# An antibody Fv against a Eubacterium carrier domain

A phenylalanine on a short helix, flanked by a serine and two aspartates, was the landmark of this site. The target was a carrier domain-containing protein from Eubacterium sp., and the binder was an antibody Fv. Every structure and every change in binding described here came from computation, with nothing measured at the bench.

The target sequence: MDKIYDILRRIKDMEYSEETKLFSSGIMDSFDMVMLVNLLMDEYKIKVSPAHINLENFDTPKKINDYLSRRSPLPLNQV

The starting Fv: VH: QVQLQESGGGLVNLGGSMTLSCVASGFDFSEYYMSWVRQTPEKTLELVAAIGRSSSNQYYPDTLKGRVTISRDNAKKTLYLQMSSLNFEDTALYYCARVTSLNDNTFYWGQGTTVTVSS VL: DIELTQSPPSLPVSLGDQVSISCRSSQSLDGIFGFVLLHWYLQKPGQSPKLVIYKVSKRSSGVPDRFSGSGSGTDFTLKISRVAAEDLGLYFCSQMGVYPFTFGSGTKLEIK

This is the structural model for those sequences.
Amino acid sequence: MDKIYDILRRIKDMEYSEETKLFSSGIMDSFDMVMLVNLLMDEYKIKVSPAHINLENFDTPKKINDYLSRRSPLPLNQV
Amino acid sequence: QVQLQESGGGLVNLGGSMTLSCVASGFDFSEYYMSWVRQTPEKTLELVAAIGRSSSNQYYPDTLKGRVTISRDNAKKTLYLQMSSLNFEDTALYYCARVTSLNDNTFYWGQGTTVTVSS
Amino acid sequence: DIELTQSPPSLPVSLGDQVSISCRSSQSLDGIFGFVLLHWYLQKPGQSPKLVIYKVSKRSSGVPDRFSGSGSGTDFTLKISRVAAEDLGLYFCSQMGVYPFTFGSGTKLEIK
Repeated sequence: MDKIYDILRRIKDMEYSEETKLFSSGIMDSFDMVMLVNLLMDEYKIKVSPAHINLENFDTPKKINDYLSRRSPLPLNQV
Repeated sequence: QVQLQESGGGLVNLGGSMTLSCVASGFDFSEYYMSWVRQTPEKTLELVAAIGRSSSNQYYPDTLKGRVTISRDNAKKTLYLQMSSLNFEDTALYYCARVTSLNDNTFYWGQGTTVTVSS
Repeated sequence: DIELTQSPPSLPVSLGDQVSISCRSSQSLDGIFGFVLLHWYLQKPGQSPKLVIYKVSKRSSGVPDRFSGSGSGTDFTLKISRVAAEDLGLYFCSQMGVYPFTFGSGTKLEIK
């Protein structure tokens, strides 16, 4: 969660909670959300398929964390 | 009237460096994401870099990371692109572009400045 | 990266013709943040690109209604119902829903 909040503050510097609506509240516009997905892919070393780039996966910090948990199993540095 | 005026292009030696500038007017520069897009002699368009409103976030293609830097000075309404280790594939017309309209995610394109890499 | 393939690469026409330009995406563009961020630009000779159609089917300000766009998923079309001289040039489709933003290979609309 802390990494997600740090990335969000790089886009818009404010306080977030796990249930803060990002796009649907108007806090972030569509381009902010596109950059958010880019920064998350870079930080977590994952590729996000276009079909998954939607509000159900990305509209709150909790949704983002849940999505990343499904896509980012154990860190590769354990190898 | 929205205007984007690029400058700083020209002839540069292989392996050299240069900085492009883009002066903006006619809109609230600090409220917009900005990008550099280049058009090769073959007319192919490629995103070179993108930057957020406050310089706290950027995008670079993997093939350009490490030798390209986008930056902005919101007080001067100016966008910059620094390029180093230039090679022949960097020869192109470089456009400054504003992301136009909230939720539309479209480009408004400047006039372009030409970079030619020679030996 | 999302590849956009345009066809045809060159489209010779007579003024008044009806034409269509195709853009195919390597992956579906449906539903990215509730939008389909597929756009069409026209670059006239010696000029920078200008927006014609955005979000598949919406005309940019000042674009006449002889221009229309359609499509979904991976297949998109730009139509011009009666080609005028000011419509000639190089057309690009573009997606701006996921980094890196990418552009189609281009379609040159020119007089026979």

Numbering runs sequentially along each chain. Binder residues are marked VH or VL, and unmarked ones, such as that landmark, Phe31, belong to the target. Each trial was built on the incumbent, the best design up to that point, and compared with it.

## The aromatic residues around Phe31 and Val34

Trial 1 combined VH Tyr33Arg in CDR-H1 with VL Tyr99Val in CDR-L3. Both tyrosines had lain against Phe31 and Met35; the first also hydrogen-bonded to Asp32, and the second reached Val34 and Asn38. If these substitutions were introduced, the prediction ran, binding would weaken. The arginine formed salt bridges with Asp29 and Asp32, but VH Arg53 lost its own, and the valine no longer reached Phe31 or Met35. The pair probably gave up packing for no net electrostatic gain.

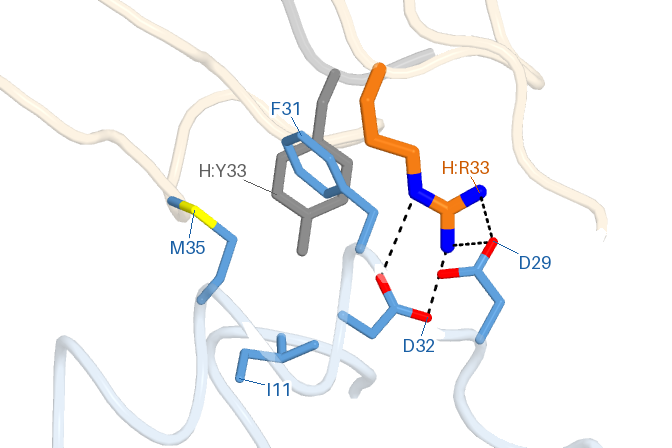
VH Tyr33Arg near Asp29, Phe31 and Asp32, with the old side chain gray, the new one orange and target residues blue. Here and below, any dashes link polar atoms that lie close in one sampled model; only those that persist from model to model count as bonds in the text.

For trial 2, consider VH Tyr59Phe, VH Asp104Ala and VL Phe33Ser. The VH residues had only brushed Asn38 and Ser30, respectively, while the CDR-L1 phenylalanine had covered Met33, Val34, Val37 and Ile53. Predicted binding fell sharply. VH Phe59 settled against Met35, Asn38 and Leu39, but the serine kept only a backbone hydrogen bond to Ile53. Uncovering that hydrophobic patch was a plausible cause.

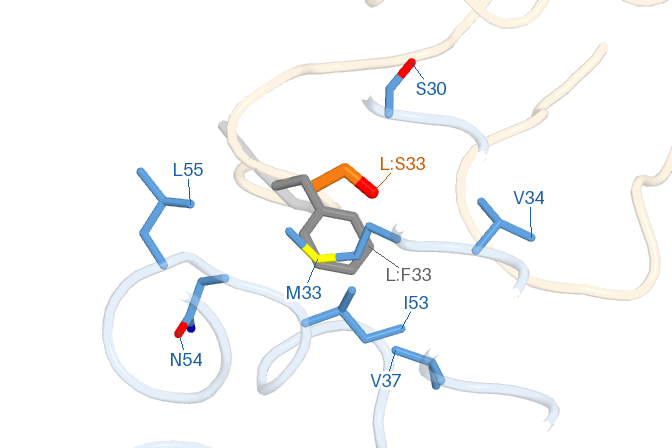
VL Phe33Ser beside Met33, Val34, Val37 and Ile53.

Trial 3 brought VH Gly52Asn, VL Met96Ser and VL Tyr99Phe. The glycine had made no lasting contact, the methionine had grazed Phe31 and Val34, and the tyrosine had spanned Phe31, Val34, Met35 and Asn38. With these in place, the binder was predicted to outbind the incumbent, and all three were carried forward. VL Phe99 kept the tyrosine's partners, the other two new residues made only glancing contact, and VH Ser101 gained hydrogen bonds to Asp29 and Ser30. Shedding a hydroxyl may have suited this largely nonpolar surface, although no substitution was tested alone.

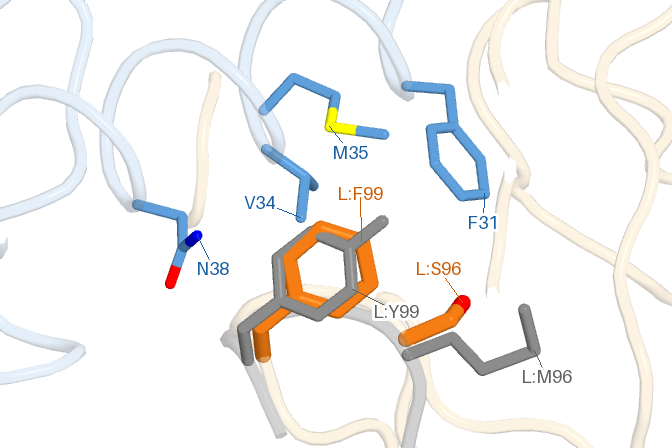
VL Tyr99Phe and VL Met96Ser beside Phe31, Val34, Met35 and Asn38.

## CDR-L1 and the Ile53 loop

Trial 4 paired VL Gly31Pro with VL Phe33Leu. The glycine had skimmed Ile53 and Asn54, and the phenylalanine now rested on Phe23, Met33 and Ile53. If both were changed, binding was expected to weaken. The leucine met Phe23, Ser30 and Met33 but lost Ile53, backbone hydrogen bond included, and the proline added little. A smaller side chain or a stiffer loop could each have spoiled the fit.

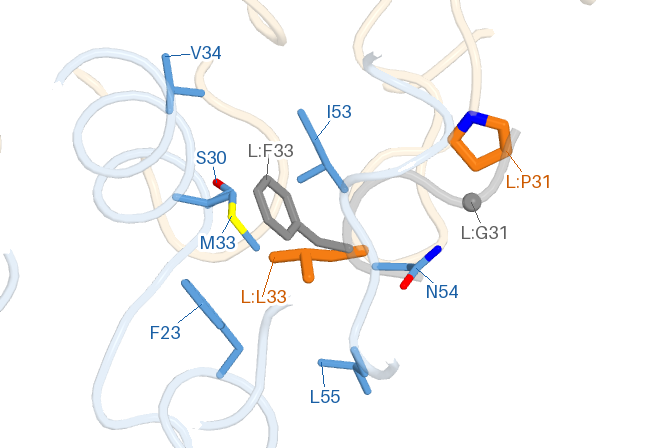
VL Phe33Leu and VL Gly31Pro near Phe23, Met33 and Ile53.

## Where VH and VL meet over Phe31

Consider next trial 5, with VH Tyr33Leu and VL Phe101Ile. Both original rings had pressed on Phe31, with the tyrosine also bonding to Asp32 and the phenylalanine touching Val34. Predicted binding was far worse, and the complex could not be modelled reliably. There were thus no new contacts to interpret, though branched aliphatic side chains may have been poor replacements for two flat rings.

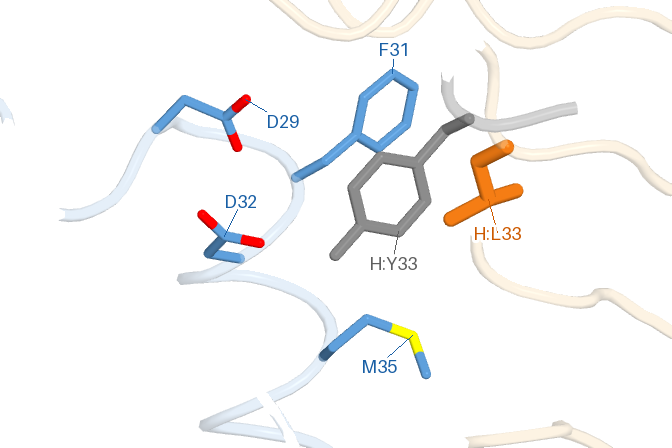
VH Tyr33Leu with Asp29, Phe31, Asp32 and Met35.

Trial 6 introduced VH Ala50Tyr, VL Gln27Ile and VL Phe101Tyr. The alanine had touched Phe31, the glutamine Pro50, and the phenylalanine Phe31 and Val34. So altered, the binder was predicted to underperform the incumbent by a wide margin. Again no trustworthy binding arrangement emerged. Crowding or a buried hydroxyl beside Phe31 was possible, but remained conjecture.

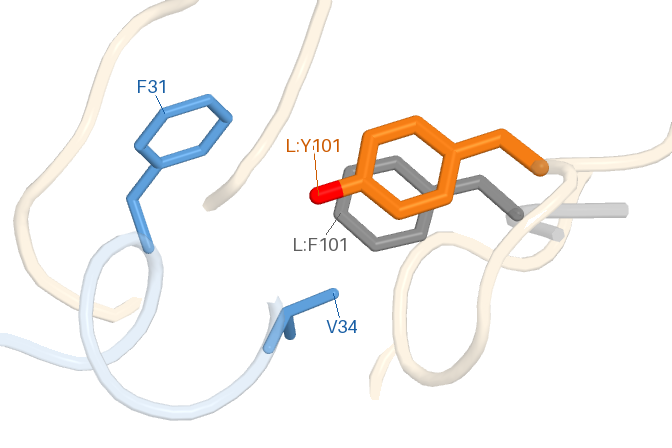
VL Phe101Tyr with Phe31 and Val34.

## The VH loops, from Arg10 to Ser30

Trial 7 made VH Asn57Tyr in CDR-H2, with VH Leu102Ile and VH Asn105Gly in CDR-H3. VH Asn57 had touched Met35 and Arg10, bonding to the latter's backbone. The leucine had grazed Ser30, while VH Asn105 had hydrogen-bonded to Ser30 and the Phe31 backbone. If all three went in, computed binding would weaken greatly. The tyrosine found Met35, Asn38 and Leu39, but the isoleucine made no stable contact and the glycine kept neither bond. VH Ser101 also lost its backbone bonds to Ser30, suggesting a costly loosening of CDR-H3.

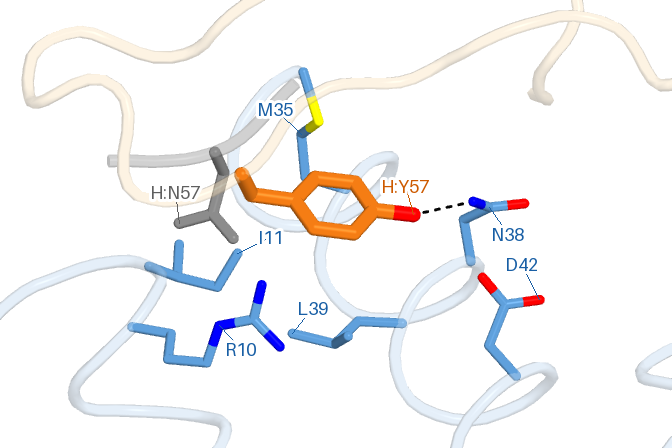
VH Asn57Tyr among Arg10, Met35, Asn38 and Leu39.

In trial 8, consider VH Asn52Trp and VH Asn57Trp, replacing one asparagine that brushed Ile11 and another that held Arg10 and Met35. The pair greatly worsened predicted binding. VH Trp52 reached Met35 and VH Trp57 reached Arg10 and Leu39, yet VH Arg53 lost its salt bridge to Asp32 and VH Ala50 left Phe31. So much bulk probably displaced the loop.

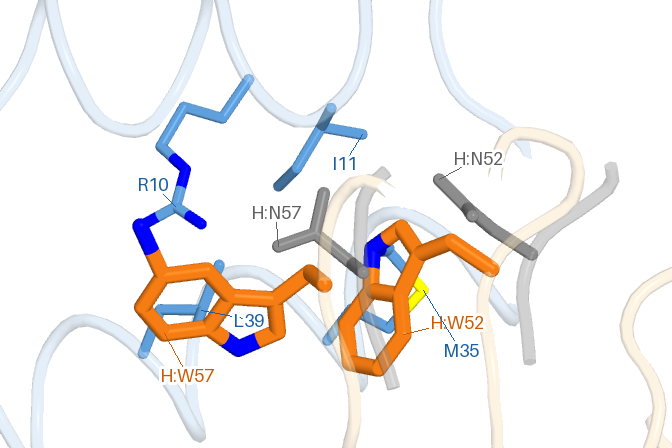
VH Asn57Trp and VH Asn52Trp near Arg10, Ile11, Met35 and Leu39.

Trial 9 combined VH Tyr33Met, VH Asn57Glu and VH Asn103Thr. The old residues had hydrogen-bonded to Asp32, Arg10 and Ser30, respectively. With these substitutions, the modelled binder appeared to trail the incumbent. The glutamate formed a salt bridge with Arg10, but the methionine lay on Phe31 and Val34 without engaging Asp32, and the threonine only skimmed Ser30. The new charge pair apparently could not repay the losses.

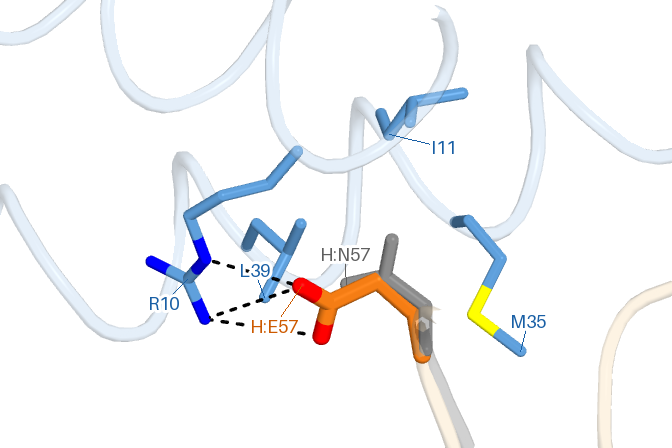
VH Asn57Glu beside Arg10, Met35 and Leu39.

Trial 10 joined VH Tyr33Leu to VH Asp104Ser. The tyrosine had engaged Phe31 and Asp32, whereas the aspartate had hardly met Ser30. If both were replaced, binding was predicted to drop steeply. The leucine retained Phe31 but lost Asp32, and the serine stayed peripheral. Like arginine and methionine, leucine could not offer a ring and a hydroxyl together, which probably mattered, although the aspartate may also have supported its own loop.

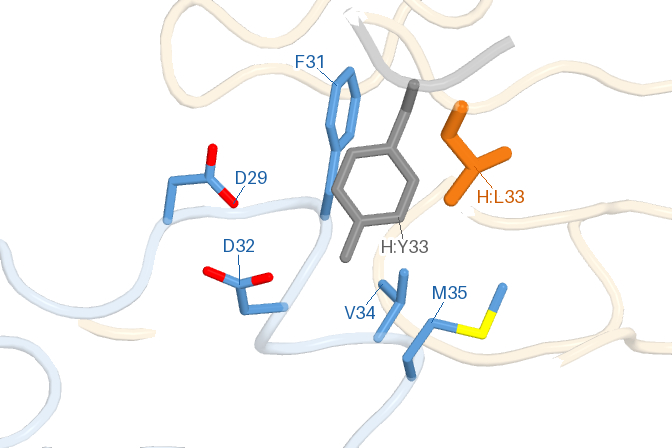
VH Tyr33Leu beside Phe31, Asp32 and Met35.

Consider trial 11, made of VH Ala50Asn, VH Ser101Phe and VL Phe101Met. All three original residues had touched Phe31, and the serine had also bonded to Asp29 and Ser30. Computed binding was much poorer, with no dependable model of the complex. The cause could not be located, but this result accompanied every replacement of VL Phe101, hinting that its ring helped seat Phe31.

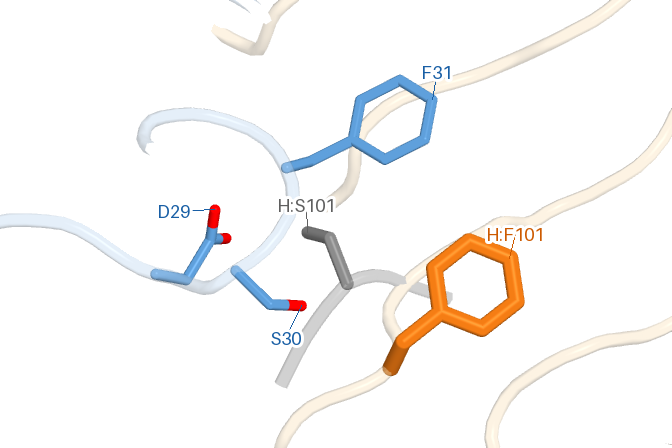
VH Ser101Phe with Asp29, Ser30 and Phe31.

Trial 12 paired VH Asn57Phe with VH Asn103Thr, removing asparagines that had bonded to Arg10 and Ser30. Carrying both, the binder was expected to fall short of the incumbent. The phenylalanine covered Arg10, Met35 and Leu39, and the threonine brushed Phe23 and Ser30. Neighbours supplied new hydrogen bonds to Arg10 and Ser30, so the contacts did not readily explain the decline.

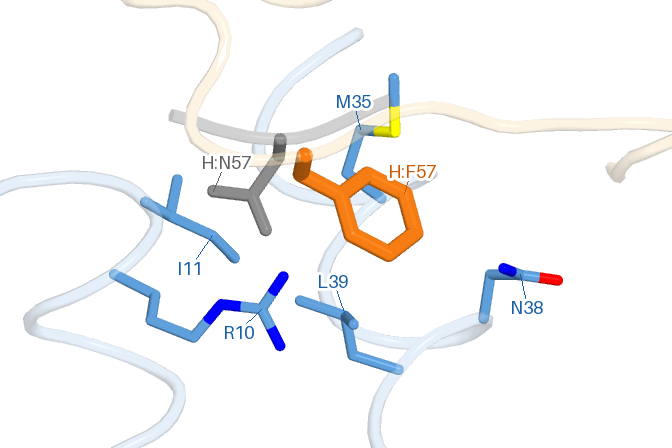
VH Asn57Phe beside Arg10, Met35 and Leu39.

## The rim of the site

Trial 13 made VH Ser56Tyr and VL Phe35Leu. The serine had bonded to the Arg10 backbone, and the phenylalanine had leaned on Phe23. If these were swapped in, predicted binding would stay about the same, so the incumbent remained. The tyrosine traded the hydrogen bond for packing on Arg10, and the leucine kept Phe23. Both positions seemed tolerant, unless their effects cancelled.

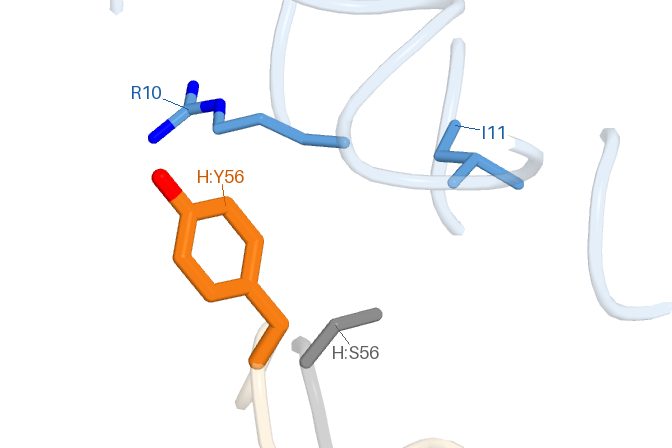
VH Ser56Tyr next to Arg10 and Ile11.

For trial 14, consider VH Asn57Ala and VL Ser60Ala. The asparagine had contacted Arg10 and Met35, while the serine, in CDR-L2, had stood clear of the target. The pair improved predicted binding and was carried forward. VH Ala57 touched only Met35, and VL Ala60 remained out of contact. VH Ser56 gained a backbone bond to Arg10, and VH Asn103 engaged Phe23 and the Ser30 backbone, though VH Ser101 lost its hold on Ser30. A small residue at VH 57 may have let the loop settle, consistent with the poorer showing of every larger replacement, but an indirect VL contribution was not excluded.

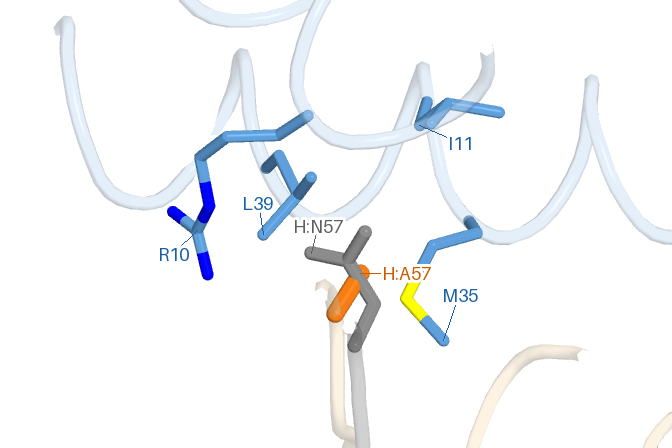
VH Asn57Ala near Arg10, Met35 and Leu39.

Trial 15 introduced VH Gln58Thr and VH Asp104Glu, at positions that had just grazed Met35 and Ser30, respectively. With them in place, the binder was predicted to roughly match the incumbent, which was retained. Both new residues stayed marginal, and VH Ser101 regained bonds to Ser30 as VH Asn103 lost contact there, apparently an even exchange.

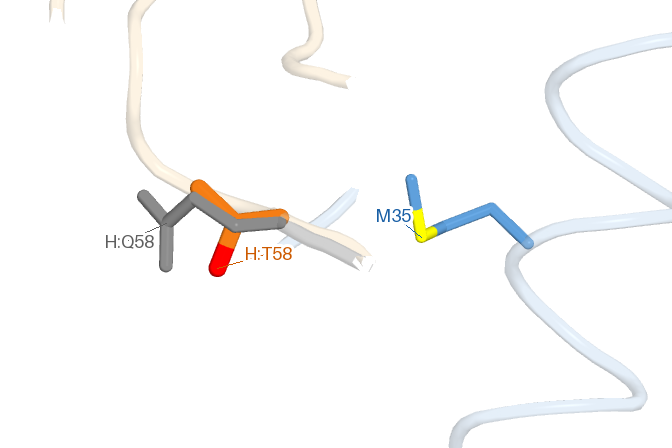
VH Gln58Thr beside Met35.

## What the target asked of a binder

The best design came from trial 14 and was predicted to bind far better than the starting Fv, with a confidently modelled interface. It carried VH Gly52Asn and Asn57Ala, and VL Ser60Ala, Met96Ser and Tyr99Phe.

Its sequence: VH: QVQLQESGGGLVNLGGSMTLSCVASGFDFSEYYMSWVRQTPEKTLELVAAINRSSSAQYYPDTLKGRVTISRDNAKKTLYLQMSSLNFEDTALYYCARVTSLNDNTFYWGQGTTVTVSS VL: DIELTQSPPSLPVSLGDQVSISCRSSQSLDGIFGFVLLHWYLQKPGQSPKLVIYKVSKRASGVPDRFSGSGSGTDFTLKISRVAAEDLGLYFCSQSGVFPFTFGSGTKLEIK

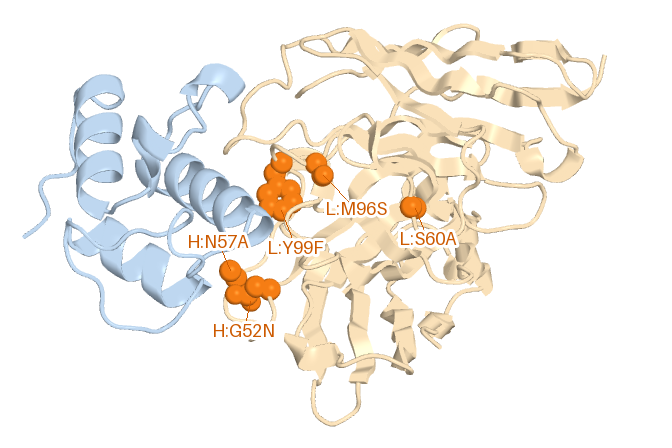
The final complex, with the target pale blue, the binder pale orange and side chains that differ from the start shown as orange spheres.

Because substitutions always came in groups, the lesson for each position was an inference. The predictions favored an aromatic enclosure for Phe31 and Val34, built from phenylalanines at VL 99 and VL 101 and a tyrosine at VH 33 that also bonded to Asp32. They favored another phenylalanine at VL 33, spread over Phe23, Met33 and the Ile53 loop.

Around that core, the preferred design used VH Arg53 against Asp29 and Asp32, VH Lys65 against Asp42, and asparagines at VH 103 and VH 105 to hydrogen-bond around Ser30. A small side chain suited VH 57, while VH 56, VH 58 and VL 35 appeared more forgiving, as did an exchange of acids at VH 104. The predictions disfavored removing the central rings, adding bulk at VH 50, VH 52 or VH 57, and gaining a salt bridge at the expense of existing contacts.